# Side-chain swaps in a nanobody against a DUF6455 protein

The target is a DUF6455 domain-containing protein from Roseobacteraceae.

Target sequence: MKDIVTGRPPMLGPETDHYWLVQRMAKATGVDLVRAWDAGMLSSEDWAGVVTRCRGCTWTEGCGRWLDAAEGEPRGLPTPCVNRERLQRIKDALDPEAGEQTS

Starting nanobody, numbered sequentially along the chain: QVQLQESGGGLVQPGGSLRLSCAASGSISSGNSMGWYRQTPGNQRELVATIYSRGLPEYADSLKGRFTISRENAENTVYLQMNSLKPEDTAIYYCKYRDLLLDRPIKSYWGQGTQVTVSS

Here is the predicted structure of the unmutated complex.
């Protein structure tokens, strides 16, 4: 069984540190979290989940270096980011010209 | 399933005004957007304006100041107030509804369209 080895919840990093890492990652990749919140896409539970996933990340030092190197125009989400898929989903939802159609 | 009913199109002279309405019915999600797109023959549909369920509006840059989008959530109805109309605004205007809840794929629905003609 995958979880049998530890028997304990994984250790989470500090909430404040990861809150700001999420904010910096969103800014660096063009994911407008304020607009997503104002649009009604994010419940308090969704937001808490994004922060909690970041707190369990094992790529924190790499994330910090990646973010320190990020300048200029927004970049694509880095593959090691544990919130990559969720942040991309939010970015896609905020693009009204994505052109999805249902007949 | 979501059904959209547009109304308010018609013929108007340059400089005139029209107000489009679109009423949504069916399985309306709490996190959604409704918006207006327009299409001329031979061209793709282009965004005019969109408004989120919490009331955040967004406009195509070229239309800021002339068009105003609003919504009435109690009736799931979106409005597009179009002022200072120009012949280039002539198009079929389509209402679009997008389900934006993060626990499911984005799903979109289109209305049948309403014709707006601006001609002297």
């Amino acid at each position: 069984m995958k979880d049998i080895v530890t028997g304990r919840p994984p250790m989470l990093g500090p909430e404040t540190d990861h809150y700001w890492l999420v904010q910096r990652m969103a800014k660096a990749t063009g994911v407008d979290l304020v607009r997503a919140w104002d649009a009604g896409m994010l419940s308090s539970e969704d937001w808490a989940g994004v922060v909690t996933r970041c707190r369990g990340c094992t790529w924190t030092e790499g994330c910090g270096r990646w973010l320190d190197a990020a300048e200029g125009e927004p970049r694509g989400l880095p593959t090691p980011c544990v919130n990559r898929e969720r942040l991309q989903r939010i970015k896609d939802a905020l693009d009204p010209e994505a052109g999805e159609q249902t007949s | 399933q979501v059904q959209l009913q547009e109304s308010g199109g018609g013929l108007v002279q340059p400089g005139g005004s029209l107000r489009l309405s679109c009423a949504a019915s069916g399985s309306i999600s709490s996190g959604n957007s409704m918006g207006w797109y327009r299409q001329t023959p031979g061209n793709q549909r282009e965004l005019v304006a969109t408004i989120y369920s919490r009331g955040l509006p967004e406009y195509a840059d070229s239309l800021k100041g002339r068009f105003t989008i609003s919504r009435e959530n109690a009736e799931n109805t979106v409005y597009l107030q179009m002022n200072s109309l120009k012949p280039e605004d002539t198009a079929i205007y389509y209402c679009k509804y997008r389900d934006l809840l993060l626990d499911r794929p984005i799903k979109s629905y289109w209305g049948q369209g309403t014709q707006v003609t601006v001609s002297s």

Every structure and binding effect here is predicted by computation, not measured.

## CDR3 and the target helices

Is the binder's P105->Q variant a gain, a loss or neutral for binding?

Prediction: Neutral. This CDR3 proline only grazes target R89, and glutamine merely brushes R89 and Q101. Hydrogen bonds form elsewhere to target E100 and Q101, while packing on P96 and R35 is lost. The starting design remains the incumbent, the best so far, on which each variant is built.

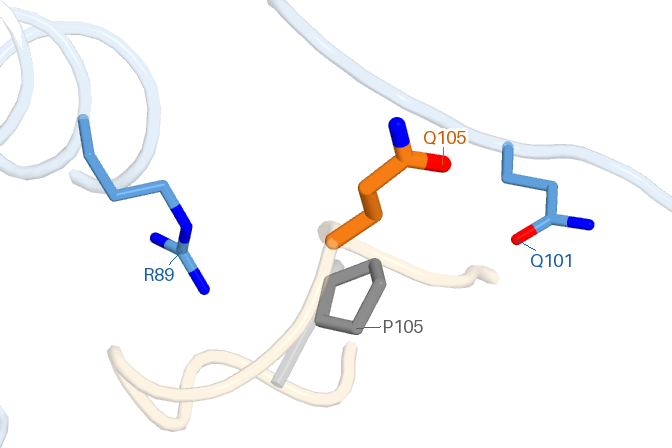
P105->Q near target R89 and Q101, with the old side chain gray, the new one orange and target residues blue. Here and below, any dashes link polar atoms that lie close in one sampled model; only those that persist from model to model count as bonds in the text.

With R98->M, L102->Q and P105->V, does the binder hold on as well as before?

Prediction: No, it holds on less well. In the incumbent's CDR3, R98 hydrogen-bonds to the backbone of target A93, and L102 lies against target M41, D46, R89 and I90. Methionine cannot replace that bond, a possible cause, but the variant has no reliable placement and the swaps cannot be separated.

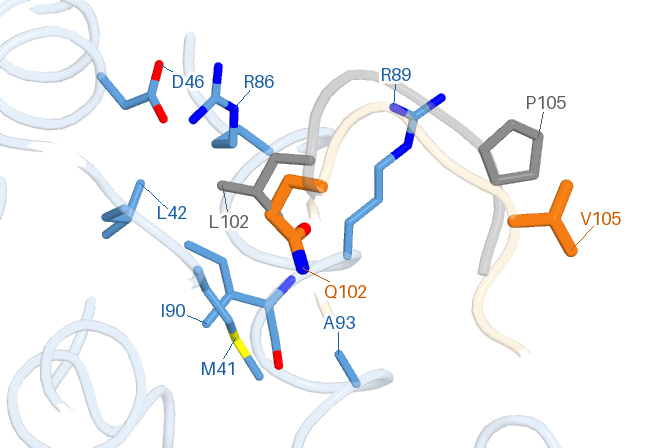
L102->Q and P105->V with target M41, D46, R89 and I90.

Would you keep or drop the variant with E58->I, L102->F and S108->A?

Prediction: Either way; binding hardly shifts, so the incumbent stays. Binder position 58, in CDR2, trades a salt bridge with target R35 for packing on P96. The larger F102 leaves target M41 but reaches L42, V50 and R86, and binder A108 rests against target E100. Gains and losses may cancel.

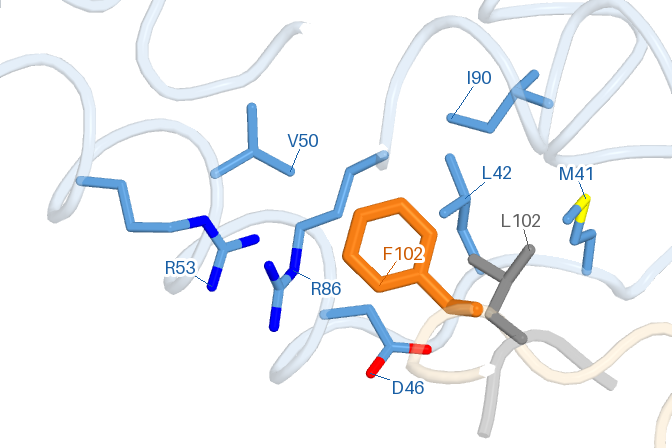
L102->F among target M41, L42, D46, V50, R86 and I90.

What is the binding consequence of R54->K with L102->F?

Prediction: None. Lysine at this CDR2 position loses arginine's hydrogen bond to the target W37 backbone but still lies on A39 and G40. Binder F102 settles as before, suggesting room for a ring there without evident benefit.

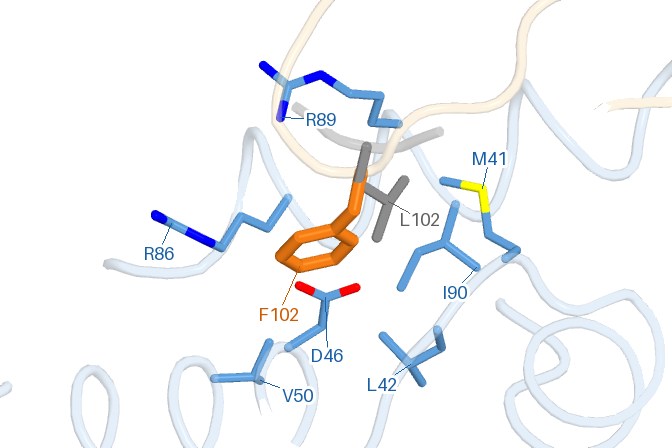
L102->F with target L42, D46, V50, R86, R89 and I90.

## The CDR2 edge and the length of CDR3

Is L56->F expected to increase affinity?

Prediction: No; no change is expected. The CDR2 leucine leans on target R35, whereas phenylalanine only skims it. That contact seems to contribute little.

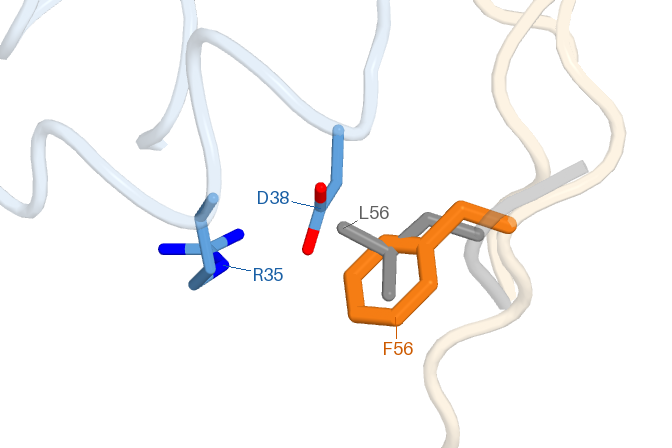
L56->F beside target R35 and D38.

Is the effect of R98->W on affinity positive, negative or null?

Prediction: Negative. The model can no longer place the binder with confidence. A rigid, bulky indole probably cannot reproduce arginine's hydrogen bond to the target A93 backbone. This lone swap marks binder position 98 as sensitive.

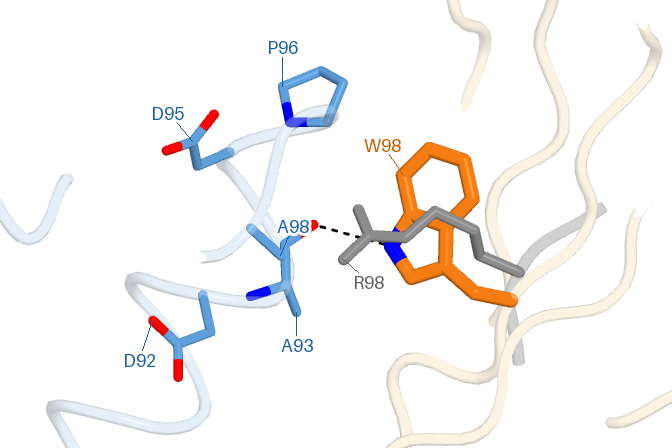
R98->W near target D92, A93, D95, P96 and A98.

Do L100->V, L102->N and K107->N together give a gain, a loss or a neutral result?

Prediction: Neutral. Binder V100 preserves leucine's packing on target M41 and A93. N102 replaces much of its predecessor's packing with hydrogen bonds to target D46, R86 and the M41 backbone, so this site apparently accepts a polar residue that finds partners. Binder position 107 stays peripheral.

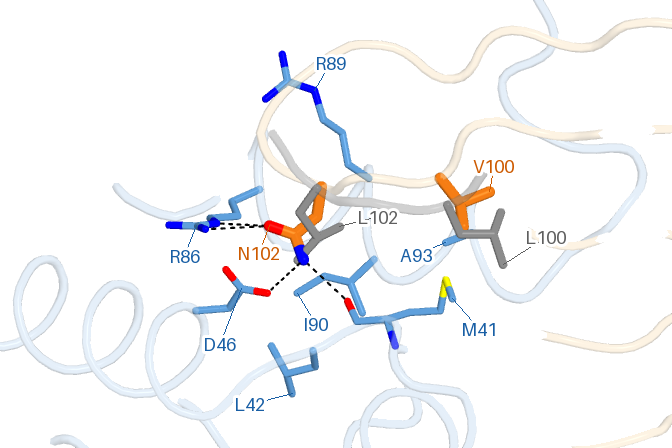
L102->N and L100->V with target M41, D46, R86, I90 and A93.

Does the variant with I106->T and S108->T grip the target as well as the incumbent?

Prediction: Yes, about as well. Binder I106 covers target R89, D92 and A93, while the smaller threonine just reaches A93. Position 108 still only grazes target E100. A new backbone hydrogen bond from binder L102 to target R89 may offset the lost packing.

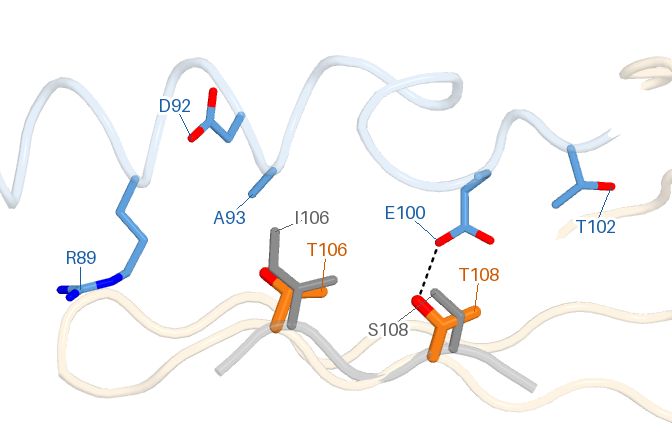
I106->T and S108->T near target R89, D92, A93 and E100.

## The base of CDR3 and target A93

Would you keep or drop R98->Y with S108->R?

Prediction: Keep it; binding improves, and this variant becomes the incumbent. Binder Y98 retains the hydrogen bond to the target A93 backbone and also packs against that residue. R108 makes only glancing contact with target D92 and A98. Tyrosine's pairing of ring and hydroxyl is a plausible explanation, though neither swap is tested alone.

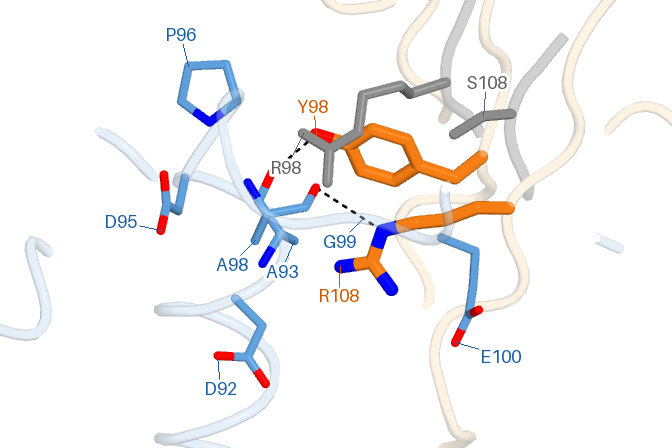
R98->Y and S108->R with target D92, A93, A98 and E100.

What verdict describes the effect of Y98->E on binding?

Prediction: Decline. The drop is large, and no dependable binding arrangement emerges. Glutamate lacks the ring that lies on target A93 and, when charged, cannot donate a hydrogen bond to a backbone carbonyl. Both shortcomings probably matter.

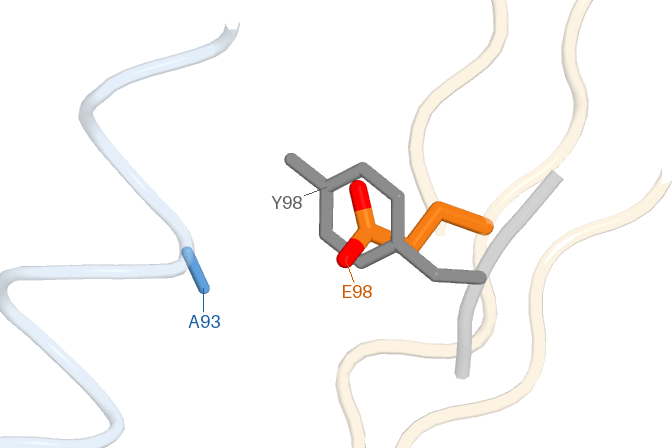
Y98->E beside target A93.

Should R54->D, K96->A and Y98->I together raise affinity?

Prediction: No; a large decrease is expected. The swaps remove the binder side chains that bond to the backbones of target W37 and A93, along with K96, which brushes target P96 and A98. The binder's placement becomes uncertain. Losing Y98 fits the earlier pattern, but any of the swaps could contribute.

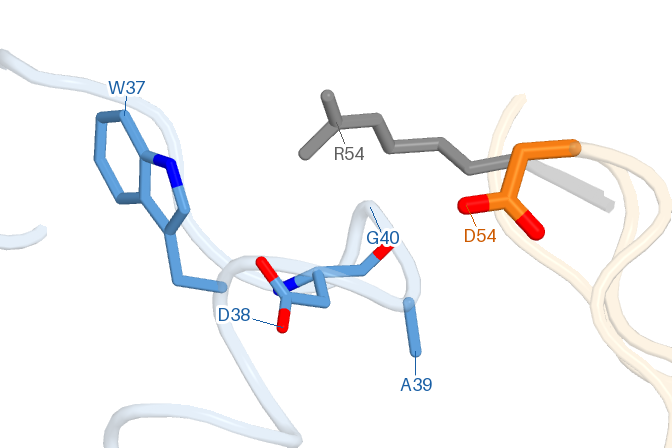
R54->D near target W37, D38, A39 and G40.

Is the effect of Y98->F with D103->N positive, negative or null for affinity?

Prediction: Strongly negative. The binder shifts, losing contacts with target L94 and P96, and neither new residue touches the target consistently. Binder D103 only skims target R86 and R89 in the incumbent, so the likelier cause is the missing tyrosine hydroxyl, though this pair cannot prove it.

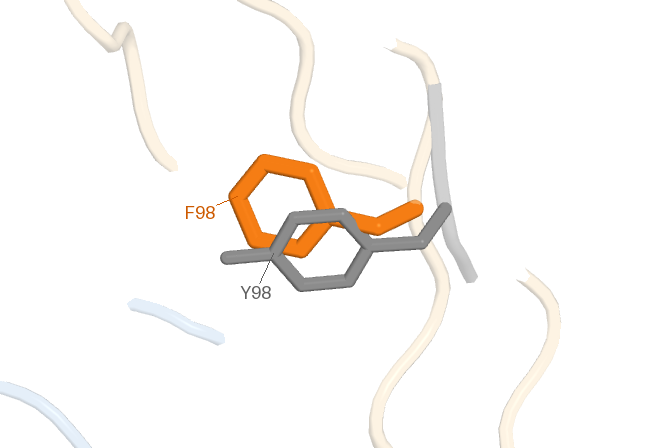
Y98->F, with the old binder laid onto the new pose and no target residue close enough to draw.

## The surface around target M41 and A93

How would you label the variant with G31->K, L100->I and D103->T: gain, loss or neutral?

Prediction: Gain, making it the new incumbent. In CDR1, where glycine has no lasting contact, K31 forms a salt bridge with target D46. Binder I100 touches target A39, M41 and A93, where the outgoing leucine packs only on M41. T103 remains marginal. Charge pairing and fuller nonpolar packing could both help.

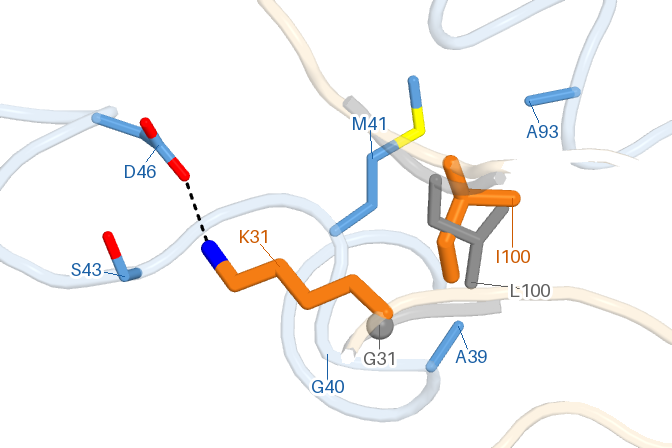
L100->I and G31->K with target A39, M41, D46 and A93.

After K96->T and I106->L, does the binder hold on as well?

Prediction: No, it holds on less well. The incumbent's K96 now forms a salt bridge with target E100, which the short, neutral threonine cannot make. Binder L106 keeps target D92 and A93 but leaves R89, and the binder shifts, losing packing on L94 and P96. Since threonine is tolerated at 106, the lysine is the stronger suspect.

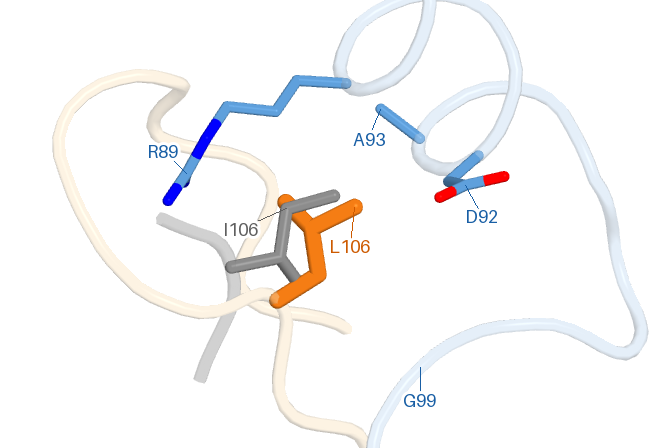
I106->L near target R89, D92, A93 and G99.

Is the I100->E variant one to keep or to drop?

Prediction: Drop it; binding suffers badly. Glutamate still touches target M41 but loses A39 and A93. Leucine, valine and isoleucine are all accommodated at this binder position, so the likely cost is placing a charge against a nonpolar patch.

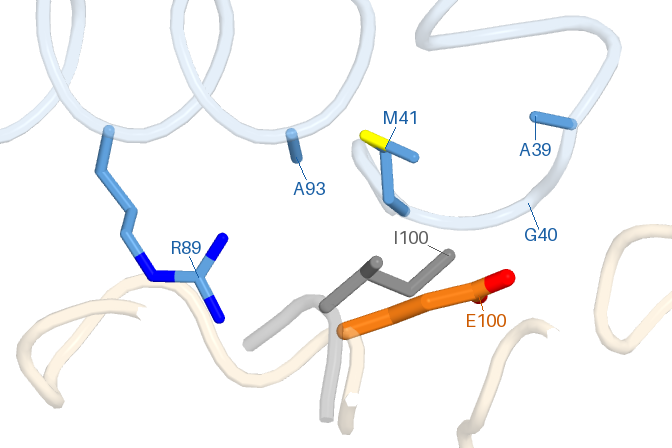
I100->E with target A39, G40, M41, R89 and A93.

## CDR2 and the target surface from R35 to G40

What effect do Y52->L and L101->Y have on binding?

Prediction: None. Binder L52 keeps tyrosine's contact with target A39 but loses L94, while position 101 only brushes target M41 and R89 with either side chain. Binder K31 also trades its salt bridge for a hydrogen bond to the target G40 backbone, suggesting that the bridge is replaceable.

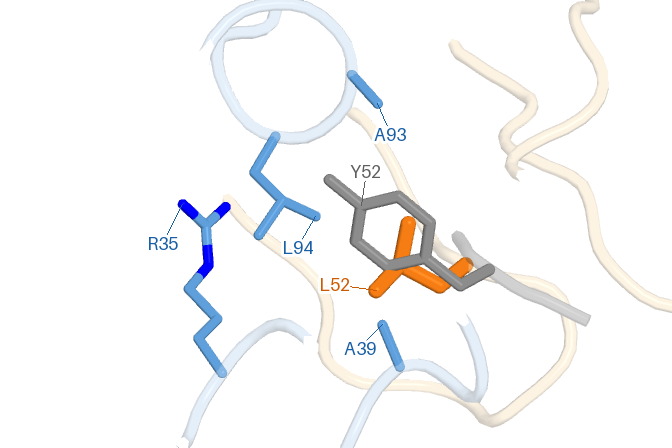
Y52->L among target R35, A39, A93 and L94.

Is E58->V expected to increase affinity?

Prediction: Yes, an increase is expected, and this variant becomes the incumbent. Valine gives up the salt bridge to target R35 and only grazes R35 and P96, so its own contacts do not explain the gain. Elsewhere, binder K31 and Y52 gain packing on target M41, and binder L47 on target E97, perhaps reflecting better seating. Isoleucine here brings no gain earlier, though alongside other swaps.

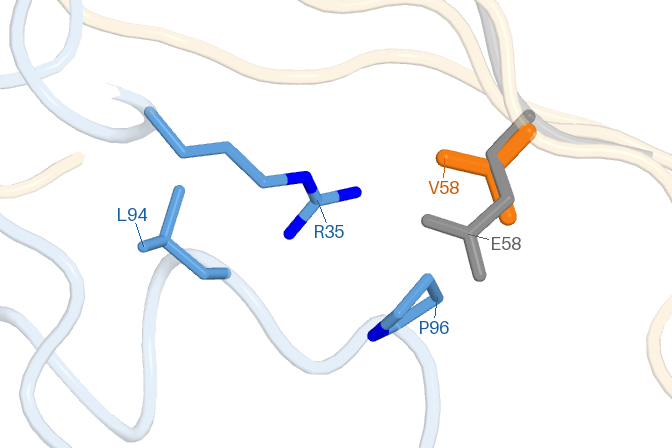
E58->V near target R35, L94 and P96.

Is the effect of R54->H with T103->W on affinity positive, negative or null?

Prediction: Strongly negative. Binder H54 still lies on target A39 and G40, but the hydrogen bonds to the W37 and A39 backbones disappear. W103 presses on target R86, which threonine only grazes, and binder K31 and Y98 lose packing on target M41. Lysine at 54 also loses the W37 bond without evident penalty, so the bulky tryptophan may share the blame.

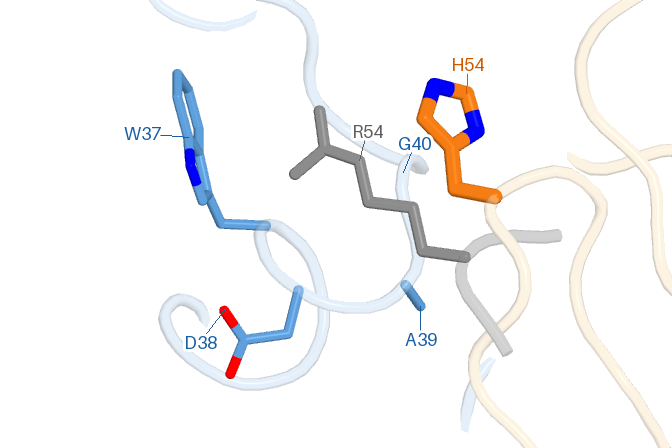
R54->H with target W37, D38, A39 and G40.

## The whole interface

The best design carries G31->K, E58->V, R98->Y, L100->I, D103->T and S108->R. It is predicted to bind far better than the start, with a confidently modelled interface.

Final sequence: QVQLQESGGGLVQPGGSLRLSCAASGSISSKNSMGWYRQTPGNQRELVATIYSRGLPVYADSLKGRFTISRENAENTVYLQMNSLKPEDTAIYYCKYYDILLTRPIKRYWGQGTQVTVSS

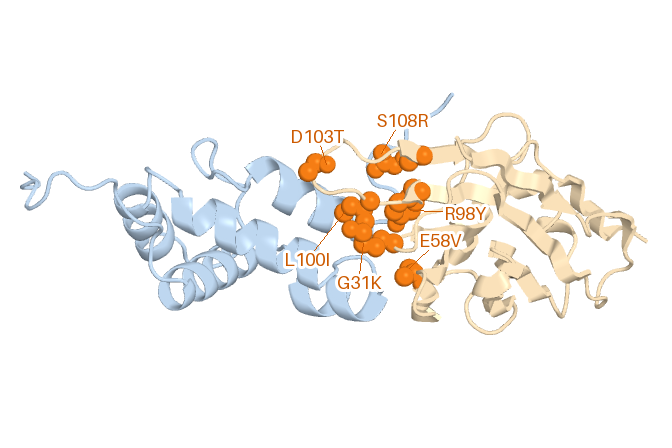
The final complex, with the target pale blue, the binder pale orange and side chains that differ from the start as orange spheres.

The predictions favor a binder centered on target M41 and A93. Binder position 98 wants a side chain that hydrogen-bonds to the A93 backbone, with tyrosine appearing in the best designs and arginine workable. Position 100 wants a branched hydrophobic residue. Around this core, the favored design has K31 facing target D46, K96 facing target E100, R54 along the target backbone at W37 to A39, and valine at 58. Framework Y37 and L47 meet target P96.

Binder position 102 is permissive, accepting leucine, phenylalanine or asparagine near target D46 and I90, and the swaps tried at 52, 56, 101 and 107 come with little predicted change. The clearest things to avoid are glutamate at 98 or 100 and tryptophan at 98. Replacing K96, or putting aspartate or histidine at 54 or tryptophan at 103, also looks risky, though that evidence comes only from combined swaps.